Mutating a nanobody against a fungal DUF4833 protein

The target is the DUF4833 domain-containing protein of Tulasnella calospora MUT 4182: MAPVVDVPSSNFKRGNDGISLTKTEYHPGKHSYVKYWWSYHDRSPEKFLVVFFDVKLKVAYVAGKVRTKQYGNYKGHDKVYIDVIKGYPGKYTLRLVNVNNIDDVYAESKPFWVKEGDL

The starting nanobody, numbered sequentially along its chain: QVQLVESGGGSVQPGESLRLSCQASGRISDFLIMAWYRQAPGKQRELVARISSGGYTDYGDSAWGRFTISRDNTRNTVYLQMTSLNVEDTAVYYCNGVRYDPDNPFNLEDYWGRGTQVTVSS

Modelled complex:
């Protein structure tokens, strides 16, 4: 089993209409995935898209759509498999973005490497 | 369905240049990534170059500094300009394109051309 890589997060939007990544972990293995935690506010967007962003090519791969308030107490967590980037090893970030505008980024992790063997 | 057709391959001597073309039957602006791969006899297929819809590029180790990928959206064509060719560049070169399934944005569609032969020999 490959070791877990703790990926520090950074946030682009703050305040009562944003969503923040509080923790991100890259789990390479037989079926690689990213585990991520977010926090939100009462006026945060109802949903967000989960995106793998190739930092070199500047290409966004949409991996899922998530309800922001799926869990109470102003925080949530989920995991997302890297299936959408199969065959595309490289340097990626995880982004939480506006469901209607992929360029409107609520939060972004620090980069992590996805190796050919992880896919 | 989109078809990708490579052209421009052929036989050249070491040190010469070739330009490969990949014509798409659909709009290449719909593709997230267009790419060139190559496969030499007895070797695995390897990445040569990739170009995103926004024009950002990435190169395989063997191509860096000698090859240039470019795109012309009005001609629906992606190019690979190869310079300073050597015998190790002999391979079948394949055009590749990746786009979202228009009916399901979580699914990617992967398209390959049939390849064009490049032979470098003295």
């Amino acid at each position: 089993m490959a070791p877990v890589v703790d990926v520090p997060s950074s946030n682009f939007k703050r305040g009562n209409d944003g969503i923040s990544l509080t923790k991100t972990e890259y789990h390479p293995g037989k079926h690689s995935y990213v585990k991520y935690w977010w926090s939100y506010h009462d006026r945060s967007p109802e949903k967000f898209l989960v995106v793998f962003f190739d930092v070199k090519l500047k290409v966004a791969y949409v991996a899922g759509k998530v309800r922001t308030k799926q869990y109470g107490n102003y925080k949530g967590h989920d995991k997302v498999y890297i299936d959408v980037i199969k065959g595309y090893p490289g340097k990626y970030t995880l982004r939480l973005v506006n469901v209607n505008n992929i360029d409107d980024v609520y939060a972004e992790s620090k980069p992590f490497w996805v190796k050919e063997g992880d896919l | 369905q989109v078809q990708l057709v490579e052209s421009g391959g052929g036989s050249v001597q070491p040190g010469e240049s070739l330009r490969l073309s990949c014509q798409a039957s659909g709009r290449i602006s719909d593709f997230l990534i267009m790419a060139w791969y190559r496969q030499a006899p007895g070797k695995q297929r390897e990445l040569v170059a990739r170009i995103s819809s926004g024009g950002y590029t990435d190169y395989g180790d063997s191509a860096w500094g000698r090859f240039t990928i470019s795109r012309d959206n009005t001609r629906n064509t992606v190019y690979l300009q190869m310079t300073s060719l050597n015998v190790e560049d002999t391979a079948v070169y394949y055009c590749n394109g990746v786009r979202y399934d228009p009916d399901n944005p979580f699914n990617l569609e992967d398209y390959w051309g049939r390849g064009t032969q490049v032979t470098v020999s003295s």

All structures and binding changes here are computed predictions, not laboratory measurements.

Round 1: what follows from I to F at position 33 and L to I at 108? Nanobody I33 rests on target L57, and L108 on target Y61 and V84.

Prediction: The pair is expected to reduce affinity. The model cannot place the variant reliably, so contacts offer no explanation.

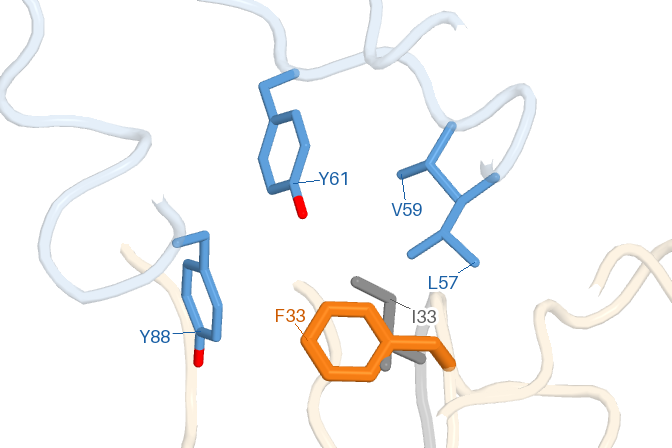
I to F at 33 near target L57, V59, Y61 and Y88, with the old side chain gray, the new one orange and target residues blue. Here and below, any dashes link polar atoms that lie close in one sampled model; a bond that most other predictions lack is treated as absent in the text.

Round 2: what about R to W at position 50, Y to A at 56 and D to I at 58? All three touch target L57; Y56 also meets target K58, and D58 forms a salt bridge with target K56.

Prediction: Affinity is expected to fall sharply, and the binding geometry is uncertain. Removing two charges and the ring at 56 may disrupt this patch.

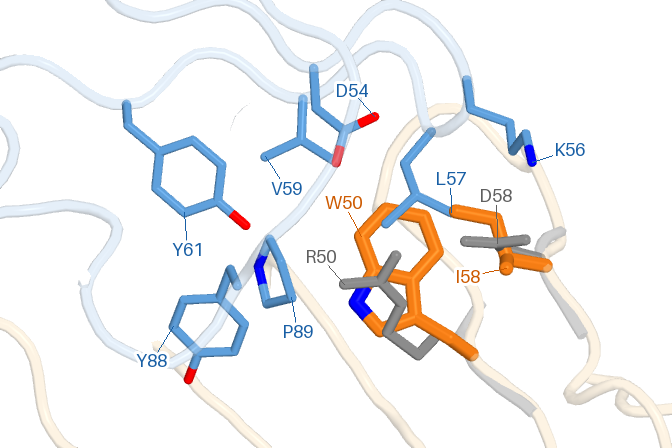
R to W at 50 and D to I at 58, overlaid on the earlier pose near target D54, K56 and L57.

Round 3: how do R to K at position 50 and L to F at 108 fare? R50 lies against target L57, and L108 against target Y61 and V84.

Prediction: They are expected to reduce affinity greatly. No dependable complex emerges to show whether the shorter lysine or the bulkier ring matters.

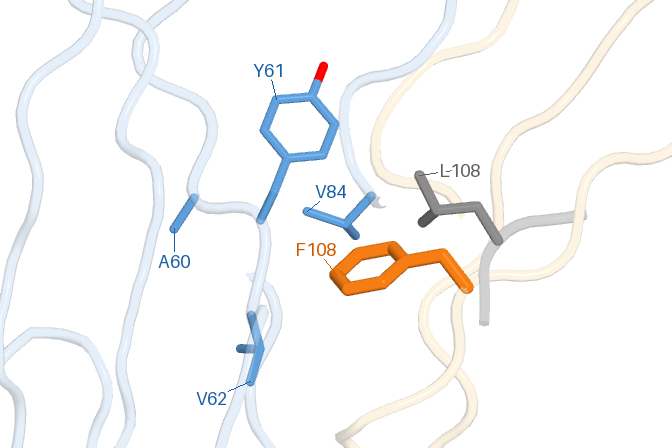
L to F at 108 beside target Y61 and V84.

Round 4: what happens with S to F at position 52, D to R at 58 and F to V at 106? S52 hydrogen-bonds to the backbone of target L57, D58 pairs with target K56, and F106 covers target V62, A63 and G64.

Prediction: A large loss of affinity is expected, with the placement unresolved. Crowding at 52, charge repulsion at 58 and lost surface at 106 could each contribute.

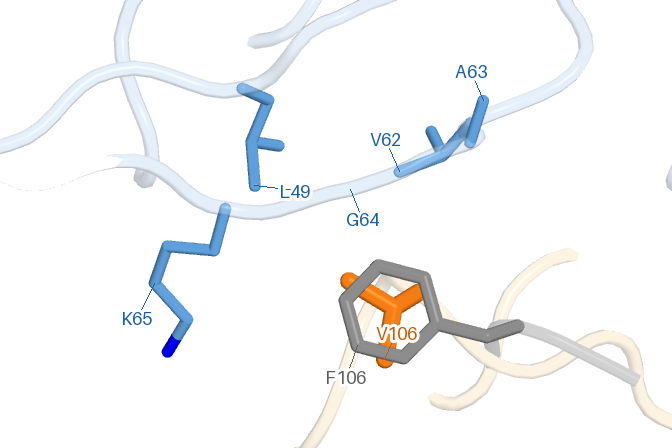
F to V at 106 beside target V62, A63 and G64.

Round 5: and L to A at position 32 with Y to D at 100? L32 touches target V59, while Y100 hydrogen-bonds to the backbone of target A60 and V62.

Prediction: These are expected to reduce affinity severely. The pose is unreliable, but both remove bulk that may help cover this largely nonpolar strand.

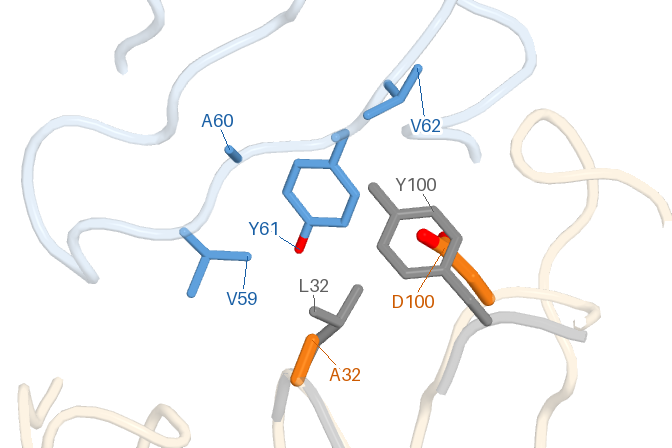
Y to D at 100 and L to A at 32, overlaid on the earlier pose along target V59 to V62.

Round 6: what of D to E at position 58 and F to Y at 106? D58 has its salt bridge to target K56, and F106 spans target V62 to G64.

Prediction: Expected affinity is essentially unchanged, so the starting design remains the running best. Y106 keeps the same contacts, while E58 loses the bridge. Nanobody I33 and R50 reach target Y88, and R50 bonds to the target's G87 backbone, perhaps compensating.

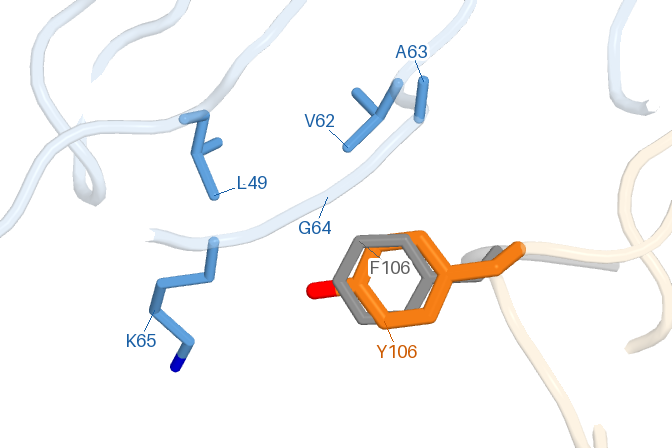
F to Y at 106 against target V62, A63 and G64.

Round 7: how about Y to R at position 100 and D to Q at 110? Y100 bonds to the backbone of target A60 and V62; D110 grazes target Y88.

Prediction: Affinity is expected to hold steady, and neither mutation is kept. R100 retains the bond to A60, and Q110 still only brushes Y88. The bond to V62 therefore seems dispensable.

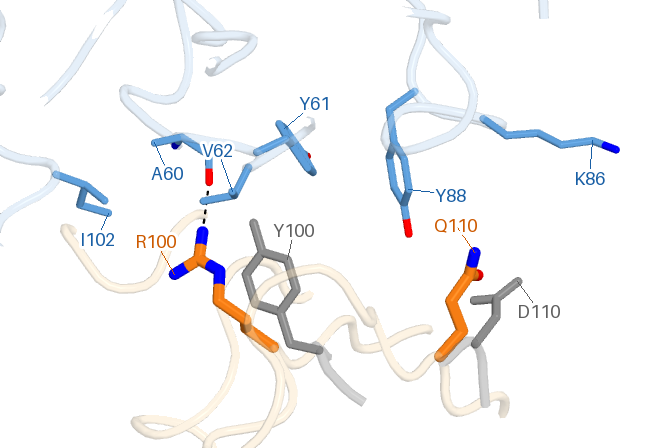
Y to R at 100 and D to Q at 110 near target A60, V62 and Y88.

Round 8: what comes of D to E at position 58 with P to I at 105? D58 pairs with target K56, and P105 makes faint contact with target V62.

Prediction: This is expected to enhance affinity greatly and becomes the running best. I105 settles against V62, while E58 only skims target K56, L57 and P89. The contacts with target Y88 and G87 from round 6 return; R50 leaves L57, and Y100 loses its bond to V62. Since E58 also appeared in that neutral round, the nonpolar contact at 105 may be the difference, though it is never tested alone.

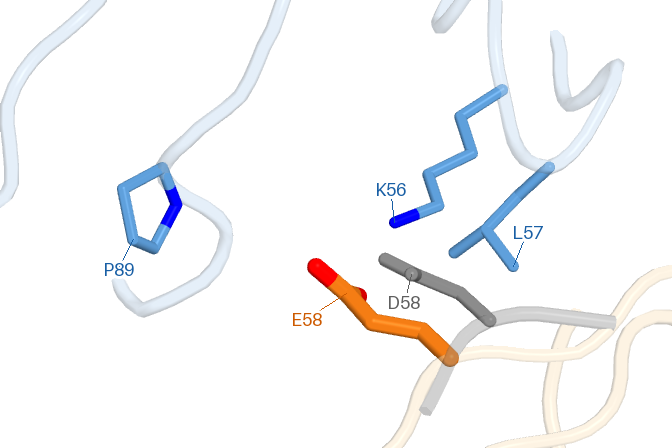
D to E at 58 near target K56, L57 and P89.

Round 9: what about I to V at position 33 and Y to E at 56? In the running best, I33 meets target Y88, and Y56 lies on target L57 and K58.

Prediction: Reduced affinity is expected. E56 gains a salt bridge to K58, but V33 touches target V59 instead of Y88. The charge pair apparently cannot offset the smaller side chains.

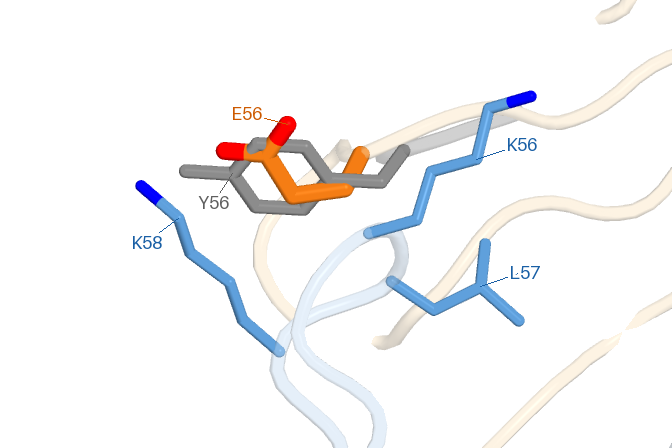
Y to E at 56 beside target L57 and K58.

Round 10: how do Y to F at position 56 and V to Y at 98 fare? Y56 contacts target L57 and K58, and V98 just reaches target Y88.

Prediction: Expected affinity drops steeply. F56 keeps its contacts, and Y98 presses on target Y61 and Y88. Although Y100 regains its bond to V62, nanobody I105, F106 and L108 lose target V62, A63 and Y61 respectively. The larger ring may displace their CDR3 loop.

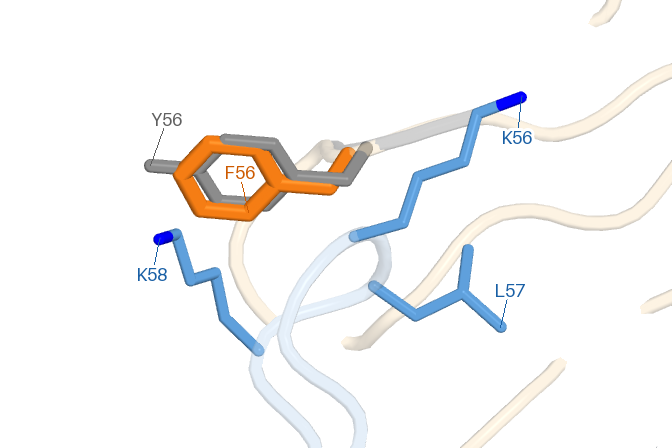
Y to F at 56 beside target L57 and K58.

Round 11: and E to Q at position 58 with Y to L at 100? E58 skims target K56, L57 and P89; Y100 bonds to target A60 and rests on V62.

Prediction: The pair is expected to reduce affinity. Q58 keeps the same light contacts, but L100 has no lasting hold on the target, which seems the likelier cost.

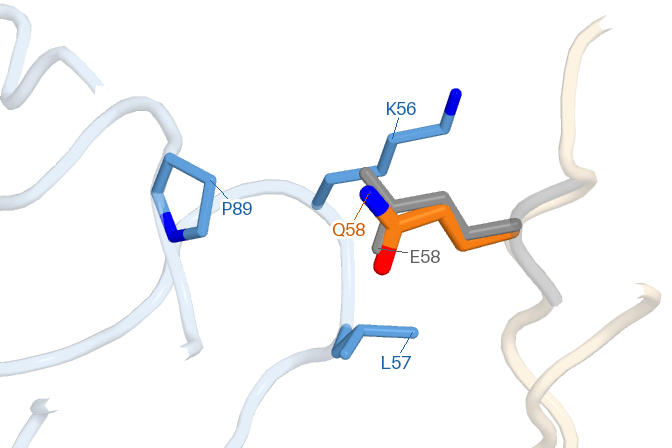
E to Q at 58 near target K56, L57 and P89.

Round 12: what follows from Y to I at position 56 and Y to F at 100? Y56 covers target L57 and K58, and Y100 engages target A60 and V62.

Prediction: Much lower affinity is expected, with no trustworthy arrangement of the complex. Both positions lose their polar group, but the cause remains open.

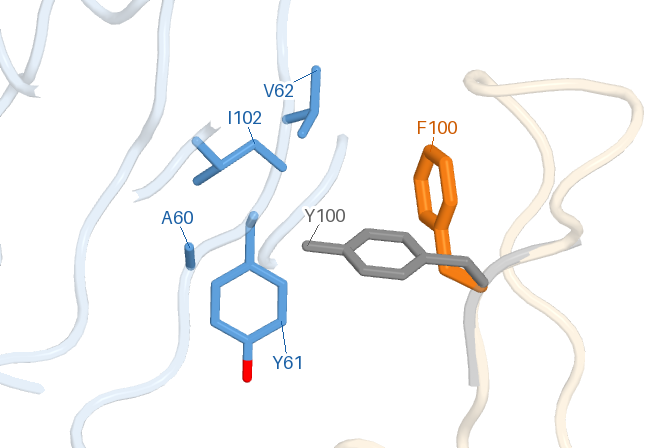
Y to F at 100, overlaid on the earlier pose near target A60 and V62.

Round 13: what happens with I to F at position 33, N to K at 107 and L to I at 108? I33 touches target Y88, N107 has no stable partner, and L108 meets target Y61 and V84.

Prediction: The trio is expected to enhance affinity and becomes the running best. F33 spans target L57 and Y88, I108 spans Y61 and Y88, and K107 brushes V84. Nanobody V98 closes on Y88, while R50 returns from G87 and Y88 to L57. Fuller packing around Y88 may explain the gain. The same mutations at 33 and 108 lost in round 1, so their value seems to depend on K107 or the round 8 changes.

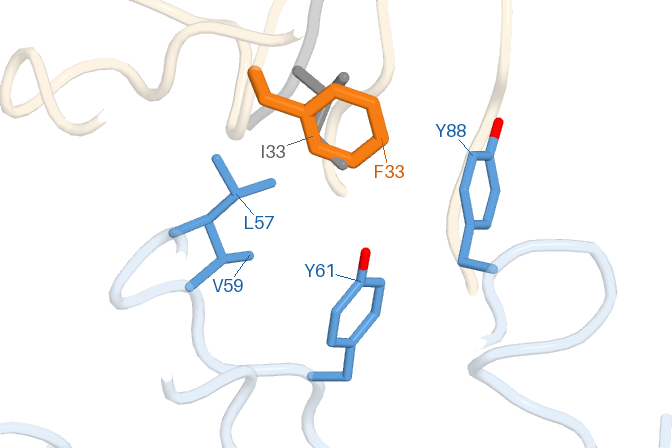
I to F at 33 between target L57 and Y88.

Round 14: what of G to R at position 54 and T to I at 57? Nanobody G54 has no steady partner, and T57 grazes target L57.

Prediction: Enhanced affinity is expected, and both join the running best. R54 forms a salt bridge with target D103, while I57 stays peripheral. The new charge pair plausibly outweighs the loss of S52's bond to target L57.

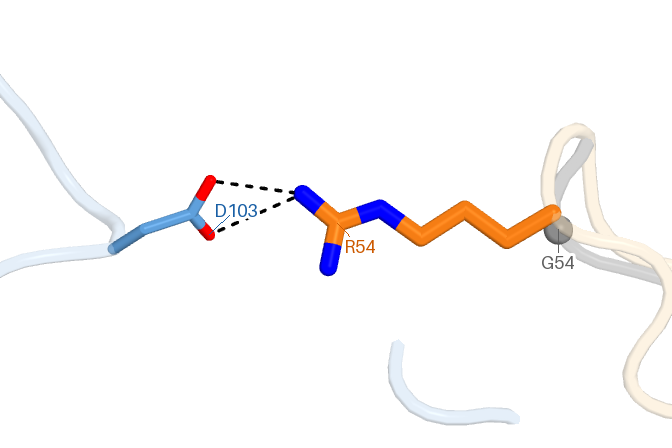
G to R at 54 beside target D103.

Round 15: how about V to P at position 98 and F to L at 106? V98 rests on target Y88, and F106 now covers target L49 and V62 through K65.

Prediction: These are expected to reduce affinity substantially. L106 retains only V62 and G64, P98 scarcely reaches Y88, and I108 loses it. Gains at nanobody L32, E58 and Y100 apparently cannot replace that packing.

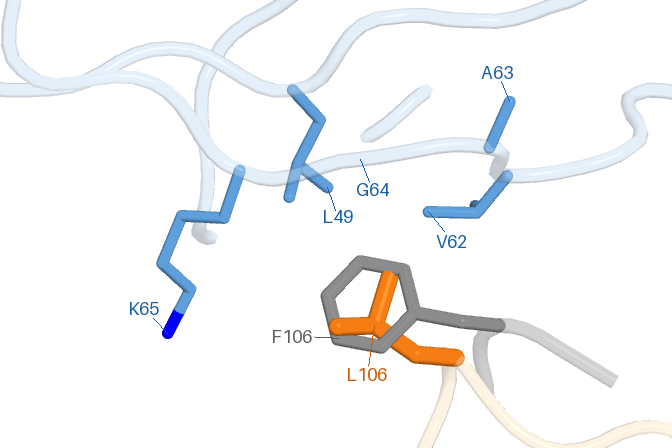
F to L at 106 near target L49 and V62 through K65.

The overall best is the round 14 design, with a confidently modelled interface and far higher expected affinity than the start: QVQLVESGGGSVQPGESLRLSCQASGRISDFLFMAWYRQAPGKQRELVARISSRGYIEYGDSAWGRFTISRDNTRNTVYLQMTSLNVEDTAVYYCNGVRYDPDNIFKIEDYWGRGTQVTVSS

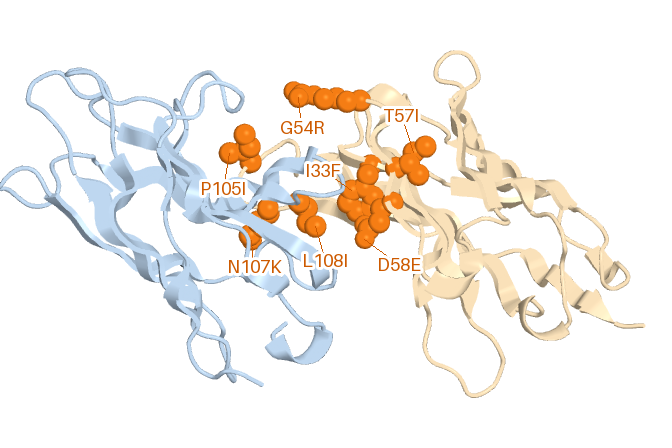
The final complex, with the target pale blue, the nanobody pale orange and side chains that differ from the start as orange spheres.

What does this target want from a binder? The predictions favor nonpolar coverage of target L57, Y61 and Y88 by nanobody F33, Y56, V98 and I108, with L32 on target V59. They favor an aromatic ring at 106 over target V62 to K65, isoleucine at 105, and a residue at 100, tyrosine or arginine, that bonds to the target's A60 backbone. Arginines at nanobody 50 and 54 suit target D54 and D103, whereas nanobody E58 ends up near the like charge of target D54.

The predictions discourage shrinking 33, 56 or 106, putting a large ring or proline at 98, and making 100 purely nonpolar. Because these mutations come in combinations, each preference is an inference that may depend on its neighbours.